The starting design is a nanobody modelled against a helix and a neighboring strand of the addiction module toxin RelE.

Target: MIWQIALYTDEEGKCPVEEFLDSIPISHRAKILQRVQMLAEWGPNLPYPYSSQVEGALRELRAPYGKSQYRVLYYGDIHRVFVLLHAFRKQTDEIPEQEKQVARQRMQADQQEKGV

Starting design: EVQLVESGGGTVQPGGSLRLSCEVSGTDVTSAINGWDRQAPGKQRELVATIPPDGSTYYADSVKGRFAISRDKDKNTVYLEMNNLKPEDTAVYYCDVLYYDSRRKIFIKSWGQGTQVTVSS

Predicted starting complex, target first:
Amino acid sequence: MIWQIALYTDEEGKCPVEEFLDSIPISHRAKILQRVQMLAEWGPNLPYPYSSQVEGALRELRAPYGKSQYRVLYYGDIHRVFVLLHAFRKQTDEIPEQEKQVARQRMQADQQEKGV
Amino acid sequence: EVQLVESGGGTVQPGGSLRLSCEVSGTDVTSAINGWDRQAPGKQRELVATIPPDGSTYYADSVKGRFAISRDKDKNTVYLEMNNLKPEDTAVYYCDVLYYDSRRKIFIKSWGQGTQVTVSS
Repeated sequence: MIWQIALYTDEEGKCPVEEFLDSIPISHRAKILQRVQMLAEWGPNLPYPYSSQVEGALRELRAPYGKSQYRVLYYGDIHRVFVLLHAFRKQTDEIPEQEKQVARQRMQADQQEKGV
Repeated sequence: EVQLVESGGGTVQPGGSLRLSCEVSGTDVTSAINGWDRQAPGKQRELVATIPPDGSTYYADSVKGRFAISRDKDKNTVYLEMNNLKPEDTAVYYCDVLYYDSRRKIFIKSWGQGTQVTVSS
């Protein structure tokens, strides 16, 4: 089964995940992109430690690089598209609630634009 | 349109070596994530190796130390050097590319039709 990968864009056309990837070192970005390739390859079957459930439909893509723990929060929509919602460098053992809230709000906005 | 053409497969004895080639058109190999997958009969496709734009590489544990991925930007070609081949390496090997379309904000994955590698005595 083929899943496409898209990045969330807001009403102004801004793409927060793209901006985050542009803001980090190229070698760190490459690790995240490698995990994106794994997601494109295995789709919903991508196992831990590369992906795990966060809550409901929200999942995390996991990209460690040295001491840096990168996360990309995403969901699969009704058209078999993985939508990358929010990317950040995790600084604690658990994902902070504010990061989850950002992803949740973007997921809701994306679903509303698609008439869901 | 991105197209990938694999070559270099064949039959070798255990312990032998092969070099796979993948000619890529429609995108620049230095701006995309290139890789090799393989699929043995009756098994799921598995990611074997990747090389992103910065040149850092990833290898599946089953091939680490034996396989090497590289690319040649002048020929727009990706290579997989396979050494110390084992019967369990027998599979169809697929070249793939993941590239980012910044206009549409999507990642696009493409792969070729594959090349057969058979390791048998």

Numbering is sequential along each chain. The binder's CDR3 pairs with the target strand through backbone hydrogen bonds, Lys105 to target Leu7 and Phe107 to target Ile5. Binder Ile33 (CDR1), Pro52 and Asp54 (CDR2), and Leu98 (CDR3) line the target helix from Ser27 to Gln37. All structures and binding outcomes here are computed rather than measured. Each step alters the parent, the best design so far.

## Step 1

What follows from aspartate 54 to glutamine, tyrosine 100 to arginine and isoleucine 106 to leucine? Predicted binding is far weaker, with no reliable pose. Losing Tyr100's packing against target Leu7 and hydrogen bond to Glu18 may contribute, but no substitution is isolated.

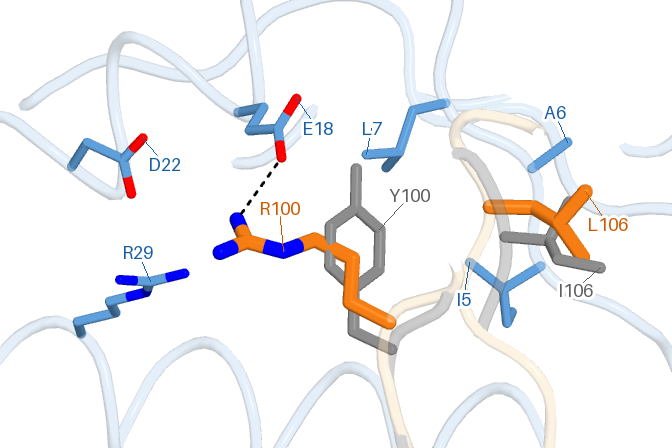
Tyrosine 100 to arginine and isoleucine 106 to leucine (old gray, new orange) near target Ala6, Leu7 and Glu18 (blue). Here and below, any dashes link polar atoms that lie close in one sampled model; the text goes by what most predictions agree on, which may be fewer bonds.

## Step 2

How do aspartate 54 to glutamine, aspartate 96 to glycine and lysine 105 to threonine fare? They are computed to be highly unfavorable, leaving the binder's placement uncertain. Asp96 hydrogen-bonds to target Gln37 in the parent, and Lys105 salt-bridges to target Glu18; their replacements cannot.

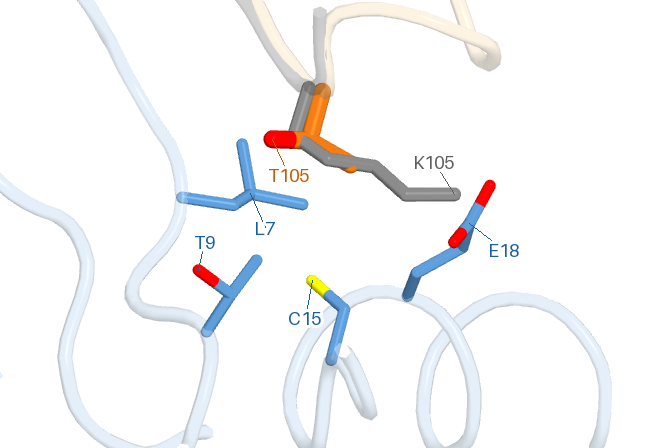
Lysine 105 to threonine near target Thr9, Cys15 and Glu18.

## Step 3

What does leucine 98 to phenylalanine do? Predicted binding is stronger, and this becomes the parent. The ring keeps target Val36 and Gln37 and also reaches Ala40, probably covering the helix more fully. Elsewhere, binder Pro53 gains target Leu33, binder Asp37 no longer sits near the like-charged target Glu41, and packing against target Met38 and Trp42 is lost.

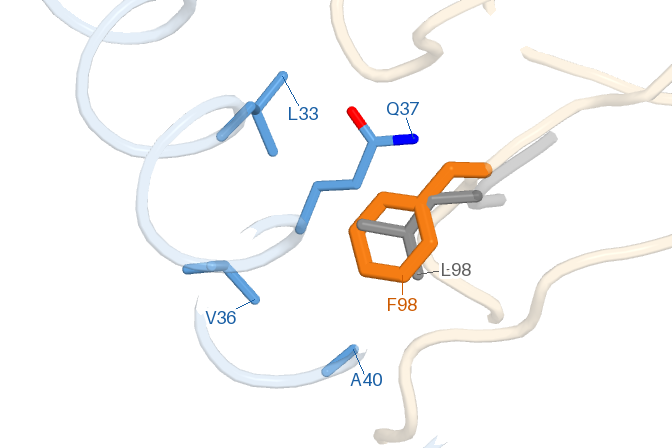
Leucine 98 to phenylalanine beside target Val36, Gln37 and Ala40.

## Step 4

Does serine 31 to isoleucine matter? Predicted binding is essentially unchanged, so the parent stays. Serine grazes target Leu33, and isoleucine only brushes Leu33 and Ile26, suggesting a peripheral position.

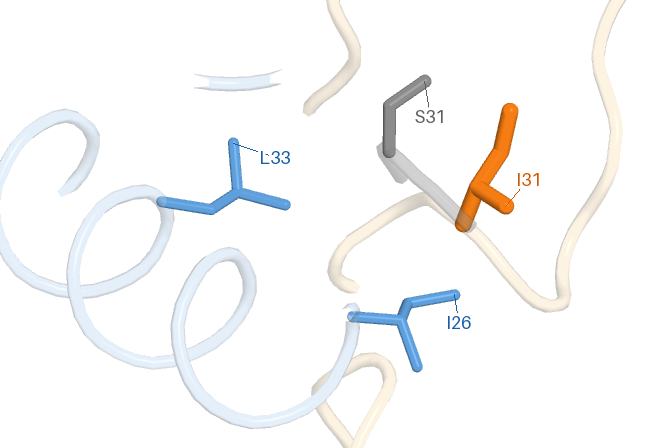
Serine 31 to isoleucine near target Ile26 and Leu33.

## Step 5

What about alanine 32 to valine with isoleucine 106 to leucine? The pair is computed to be unfavorable and is dropped. Binder position 32 still skims target Leu33, while Leu106 keeps target Ala6 and adds Gln4. These contacts do not explain the decline.

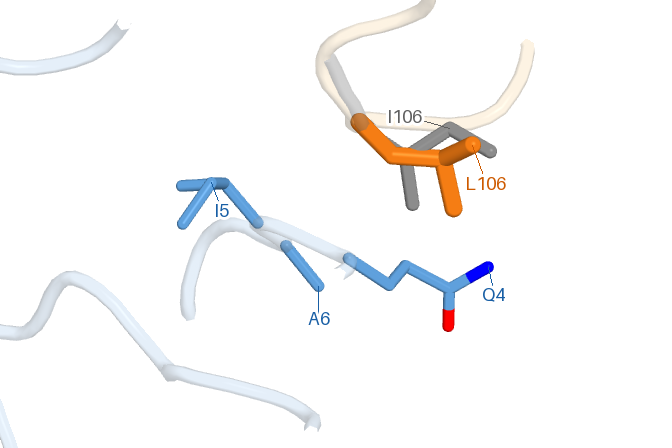
Isoleucine 106 to leucine near target Gln4 and Ala6.

## Step 6

What comes of threonine 30 to serine, proline 53 to serine and tyrosine 100 to asparagine? Predicted binding is weaker. Ser53 gives up proline's packing against target Ile26, Ala30 and Leu33. Asn100 still hydrogen-bonds to target Glu18 but loses Leu7. Reduced nonpolar contact is a plausible cause.

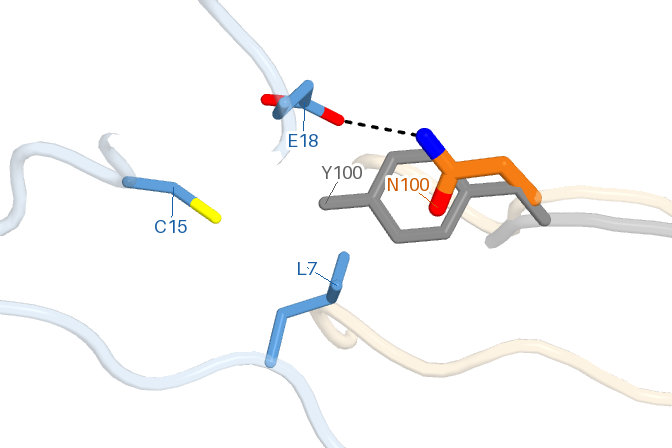
Tyrosine 100 to asparagine near target Leu7 and Glu18.

## Step 7

How does phenylalanine 98 to methionine compare? It is computed to be unfavorable, and Phe98 stays. Like leucine, methionine meets target Val36 and Gln37 but misses Ala40, and binder Asp37 again approaches target Glu41. Hydrophobicity alone seems insufficient to match the broad, rigid ring.

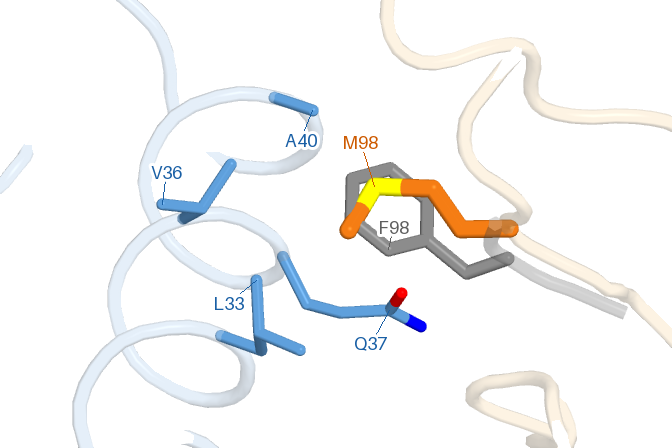
Phenylalanine 98 to methionine beside target Val36, Gln37 and Ala40.

## Step 8

What happens with threonine 30 to tryptophan, phenylalanine 98 to asparagine and tyrosine 100 to histidine? Predicted binding is much weaker, and no dependable complex emerges. Small, polar asparagine probably suits target Val36 and Ala40 poorly, though the other substitutions may share the blame.

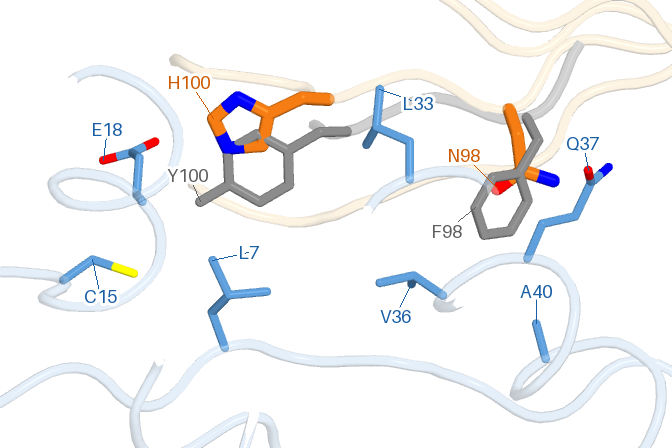
Phenylalanine 98 to asparagine and tyrosine 100 to histidine, with target Leu7, Glu18, Val36 and Ala40.

## Step 9

What is the effect of phenylalanine 107 to lysine? This lone substitution is computed to be very unfavorable, with no settled pose. Phe107 lies against target Ile5, Leu7, Leu33 and Val36, spanning strand and helix. Lysine would presumably bury an unpaired charge in that hydrophobic patch.

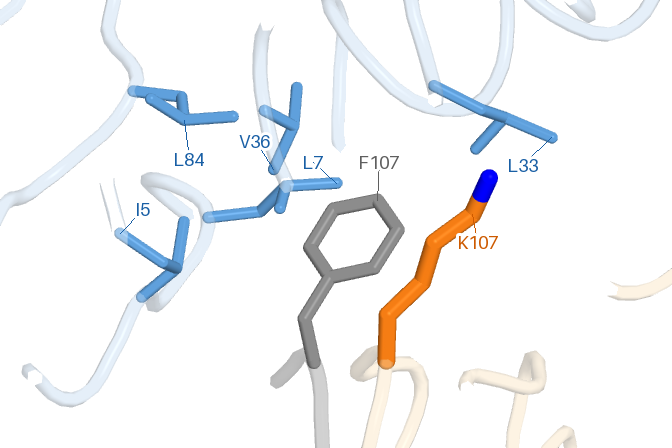
Phenylalanine 107 to lysine, with target Ile5, Leu7, Leu33 and Val36.

## Step 10

Where do threonine 30 to leucine and aspartate 54 to tryptophan lead? Predicted binding is about level, and the parent is retained. Leu30 loses only glancing contacts with target Ile26 and Arg29. Trp54, despite its bulk, covers the same target Ser27 and Ala30 as aspartate.

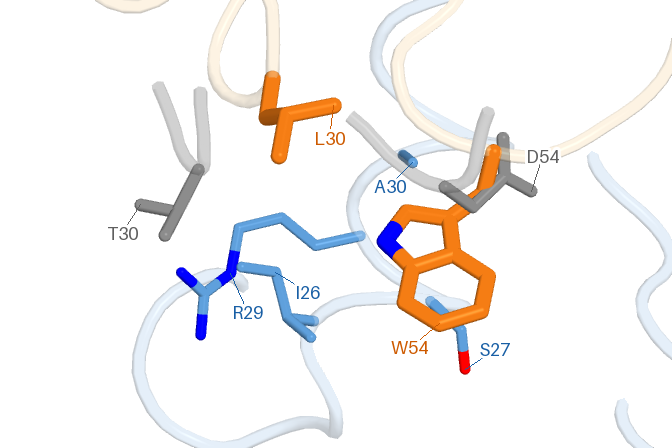
Aspartate 54 to tryptophan and threonine 30 to leucine near target Ile26, Ser27 and Ala30.

## Step 11

How do aspartate 54 to tryptophan, tyrosine 100 to arginine and lysine 105 to methionine combine? Predicted binding is far weaker, and the binder shifts. Trp54 trades target Ala30 for Ile26. Arg100 salt-bridges to target Asp22 but leaves Leu7, while Met105 keeps its backbone bond but cannot pair charges with target Glu18. The new bridge apparently fails to offset the losses.

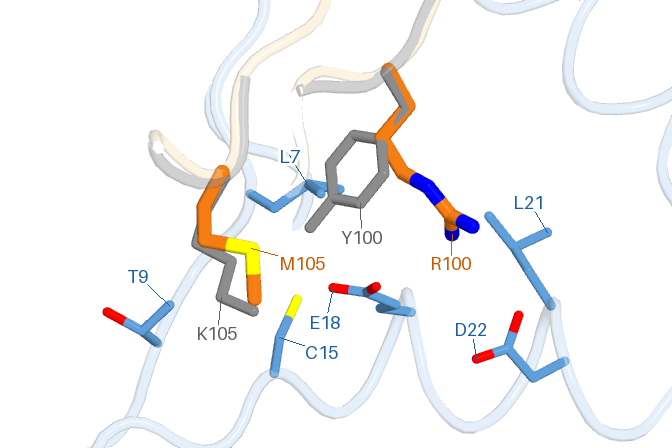
Lysine 105 to methionine and tyrosine 100 to arginine near target Leu7, Glu18 and Asp22.

## Step 12

What results from serine 31 to glutamine, alanine 32 to isoleucine and phenylalanine 98 to leucine? The set is computed to be unfavorable. Neither new CDR1 residue holds a steady contact, and Leu98 falls short of target Ala40. Reversing step 3 likely explains at least part of the decline.

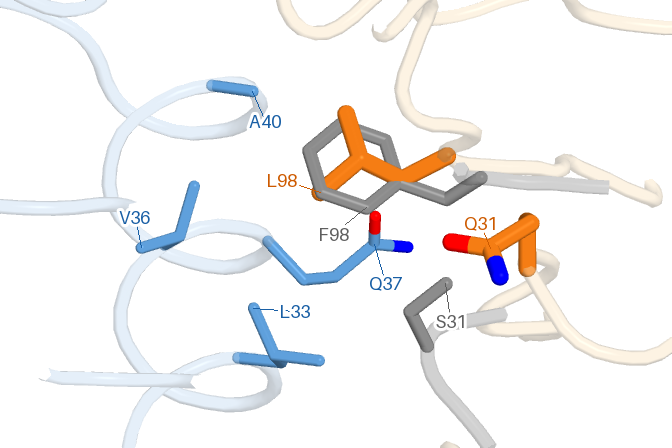
Phenylalanine 98 to leucine and serine 31 to glutamine, with target Leu33, Val36 and Ala40.

## Step 13

What about isoleucine 33 to glutamate, phenylalanine 98 to valine and lysine 109 to isoleucine? Predicted binding is much weaker, without a trustworthy pose. A charge replaces Ile33's packing against target Leu33, Gln34 and Gln37, the ring disappears, and Lys109's salt bridge to target Glu41 goes. Any of these could matter.

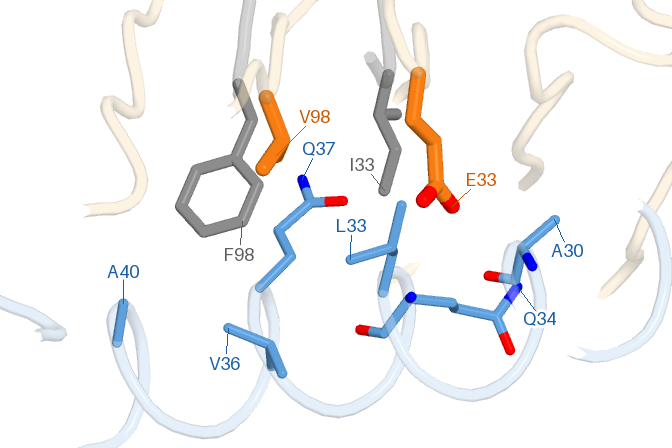
Isoleucine 33 to glutamate and phenylalanine 98 to valine near target Leu33, Gln37 and Ala40.

## Step 14

How do proline 53 to isoleucine and tyrosine 100 to leucine fare? The pair is computed to be favorable, and both carry forward. Ile53 keeps target Ile26, Ala30 and Leu33 and adds Arg29. Leu100 still packs against target Leu7 and Glu18, suggesting that tyrosine's hydrogen bond is dispensable. Neither substitution can be credited alone.

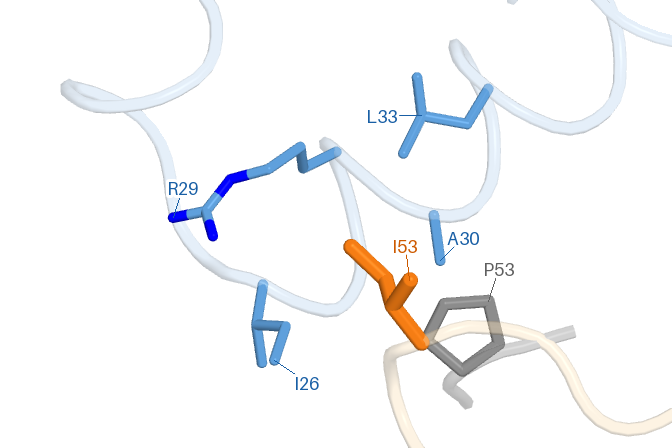
Proline 53 to isoleucine beside target Ile26, Arg29, Ala30 and Leu33.

## Step 15

What follows from proline 52 to threonine, aspartate 54 to asparagine and lysine 105 to valine? Predicted binding is far weaker, and the binder cannot be placed reliably. Losing Lys105's salt bridge to target Glu18 is again a suspect, although the CDR2 substitutions cloud the comparison.

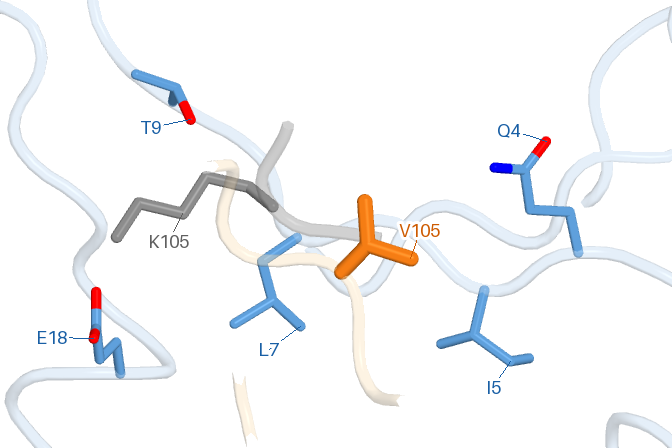
Lysine 105 to valine near target Leu7, Thr9 and Glu18.

## Step 16

What do isoleucine 33 to glutamine, proline 52 to lysine and isoleucine 53 to leucine do? Together they are computed to be unfavorable. Gln33 exchanges helix packing for a hydrogen bond to target Gln37, and Lys52 makes only light contact. Leu53 loses target Leu33 and Phe98 loses target Ala40, so thinner nonpolar coverage may be responsible.

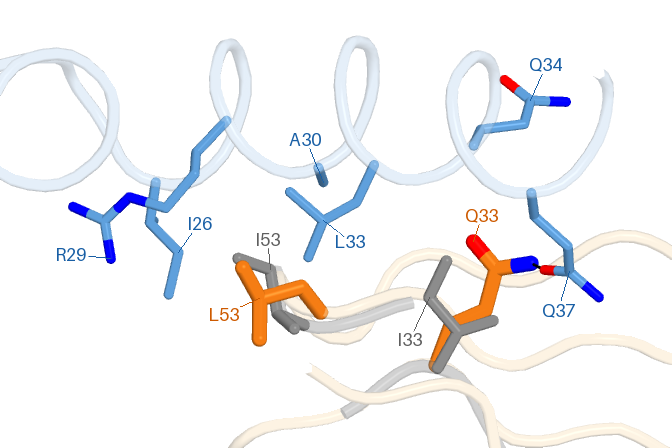
Isoleucine 53 to leucine and isoleucine 33 to glutamine along target Ile26, Leu33 and Gln37.

## Step 17

What comes of asparagine 34 to alanine, proline 52 to leucine and serine 102 to arginine? Predicted binding is stronger, and all three enter the parent. Leu52 rests against target Ala30 and Gln34, which proline only grazes. Arg102 salt-bridges to target Glu18 and Asp22, where serine has no stable contact. Both are plausible contributors; binder position 34 has no steady target contact before or after.

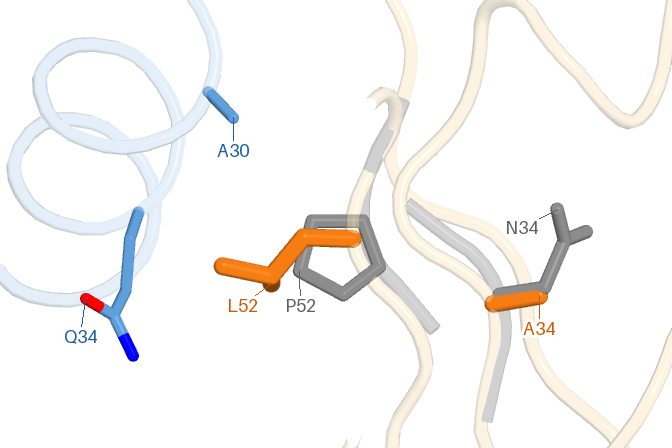
Proline 52 to leucine and asparagine 34 to alanine, with target Ala30 and Gln34.

## Step 18

How does phenylalanine 98 to isoleucine with lysine 105 to histidine compare? Predicted binding is weaker. Ile98 retains target Gln37 but loses Val36 and Ala40. Histidine, usually neutral, keeps the backbone bond but offers target Glu18 a hydrogen bond instead of a salt bridge. Either loss may count.

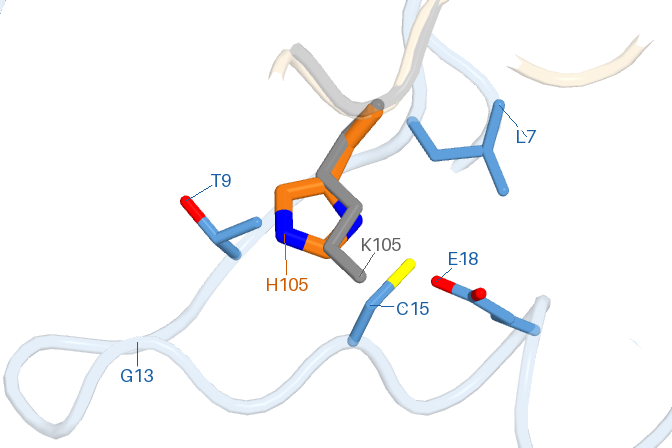
Lysine 105 to histidine near target Thr9, Cys15 and Glu18.

## Step 19

What happens with aspartate 54 to tryptophan and tyrosine 58 to histidine? They are computed to be strongly unfavorable. Trp54 keeps target Ser27 but loses Ile26 and Ala30, His58 loses a faint contact with target Gln34, and Leu52 leaves target Ala30. Since step 10 tolerates Trp54, the cause may be His58 or tryptophan's fit in the remodelled CDR2.

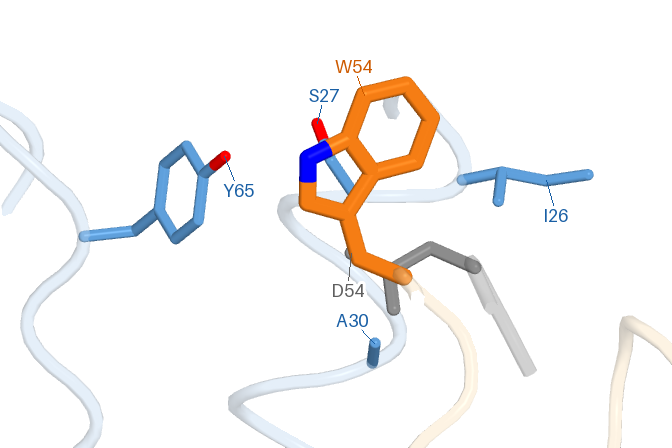
Aspartate 54 to tryptophan near target Ile26, Ser27 and Ala30.

## What this target wants

The best design comes from step 17, with far stronger predicted binding than the start. It carries Ala34, Leu52, Ile53, Phe98, Leu100 and Arg102.

Final design: EVQLVESGGGTVQPGGSLRLSCEVSGTDVTSAIAGWDRQAPGKQRELVATILIDGSTYYADSVKGRFAISRDKDKNTVYLEMNNLKPEDTAVYYCDVFYLDRRRKIFIKSWGQGTQVTVSS

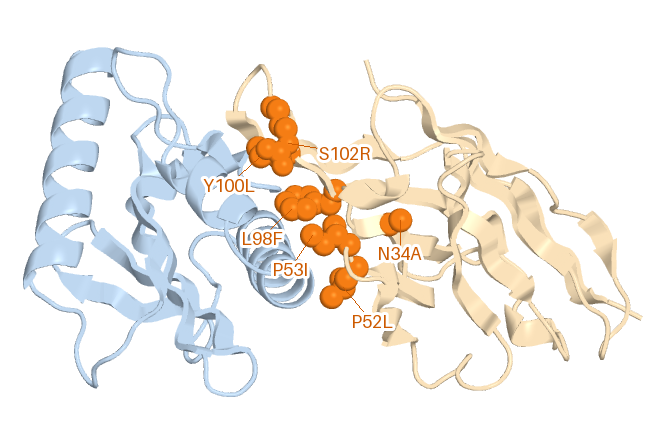
The final complex, with the target pale blue, the binder pale orange and substituted side chains as orange spheres.

The predictions favor hydrophobic coverage of the target helix by binder Ile33, Leu52 and Ile53, with an aromatic Phe98 reaching target Ala40. Along the strand, they favor CDR3 backbone pairing, Phe107 in the nonpolar patch, and a residue at binder position 100 that packs against target Leu7. The acidic target Glu18 and Asp22 appear to suit positive charges at binder positions 102 and 105.

Single substitutions support the two phenylalanines; the other preferences are inferred from combinations. The predictions disfavor lysine at binder position 107, nonaromatic replacements at 98, polar residues at 33 or 53, and removing the charge at 105.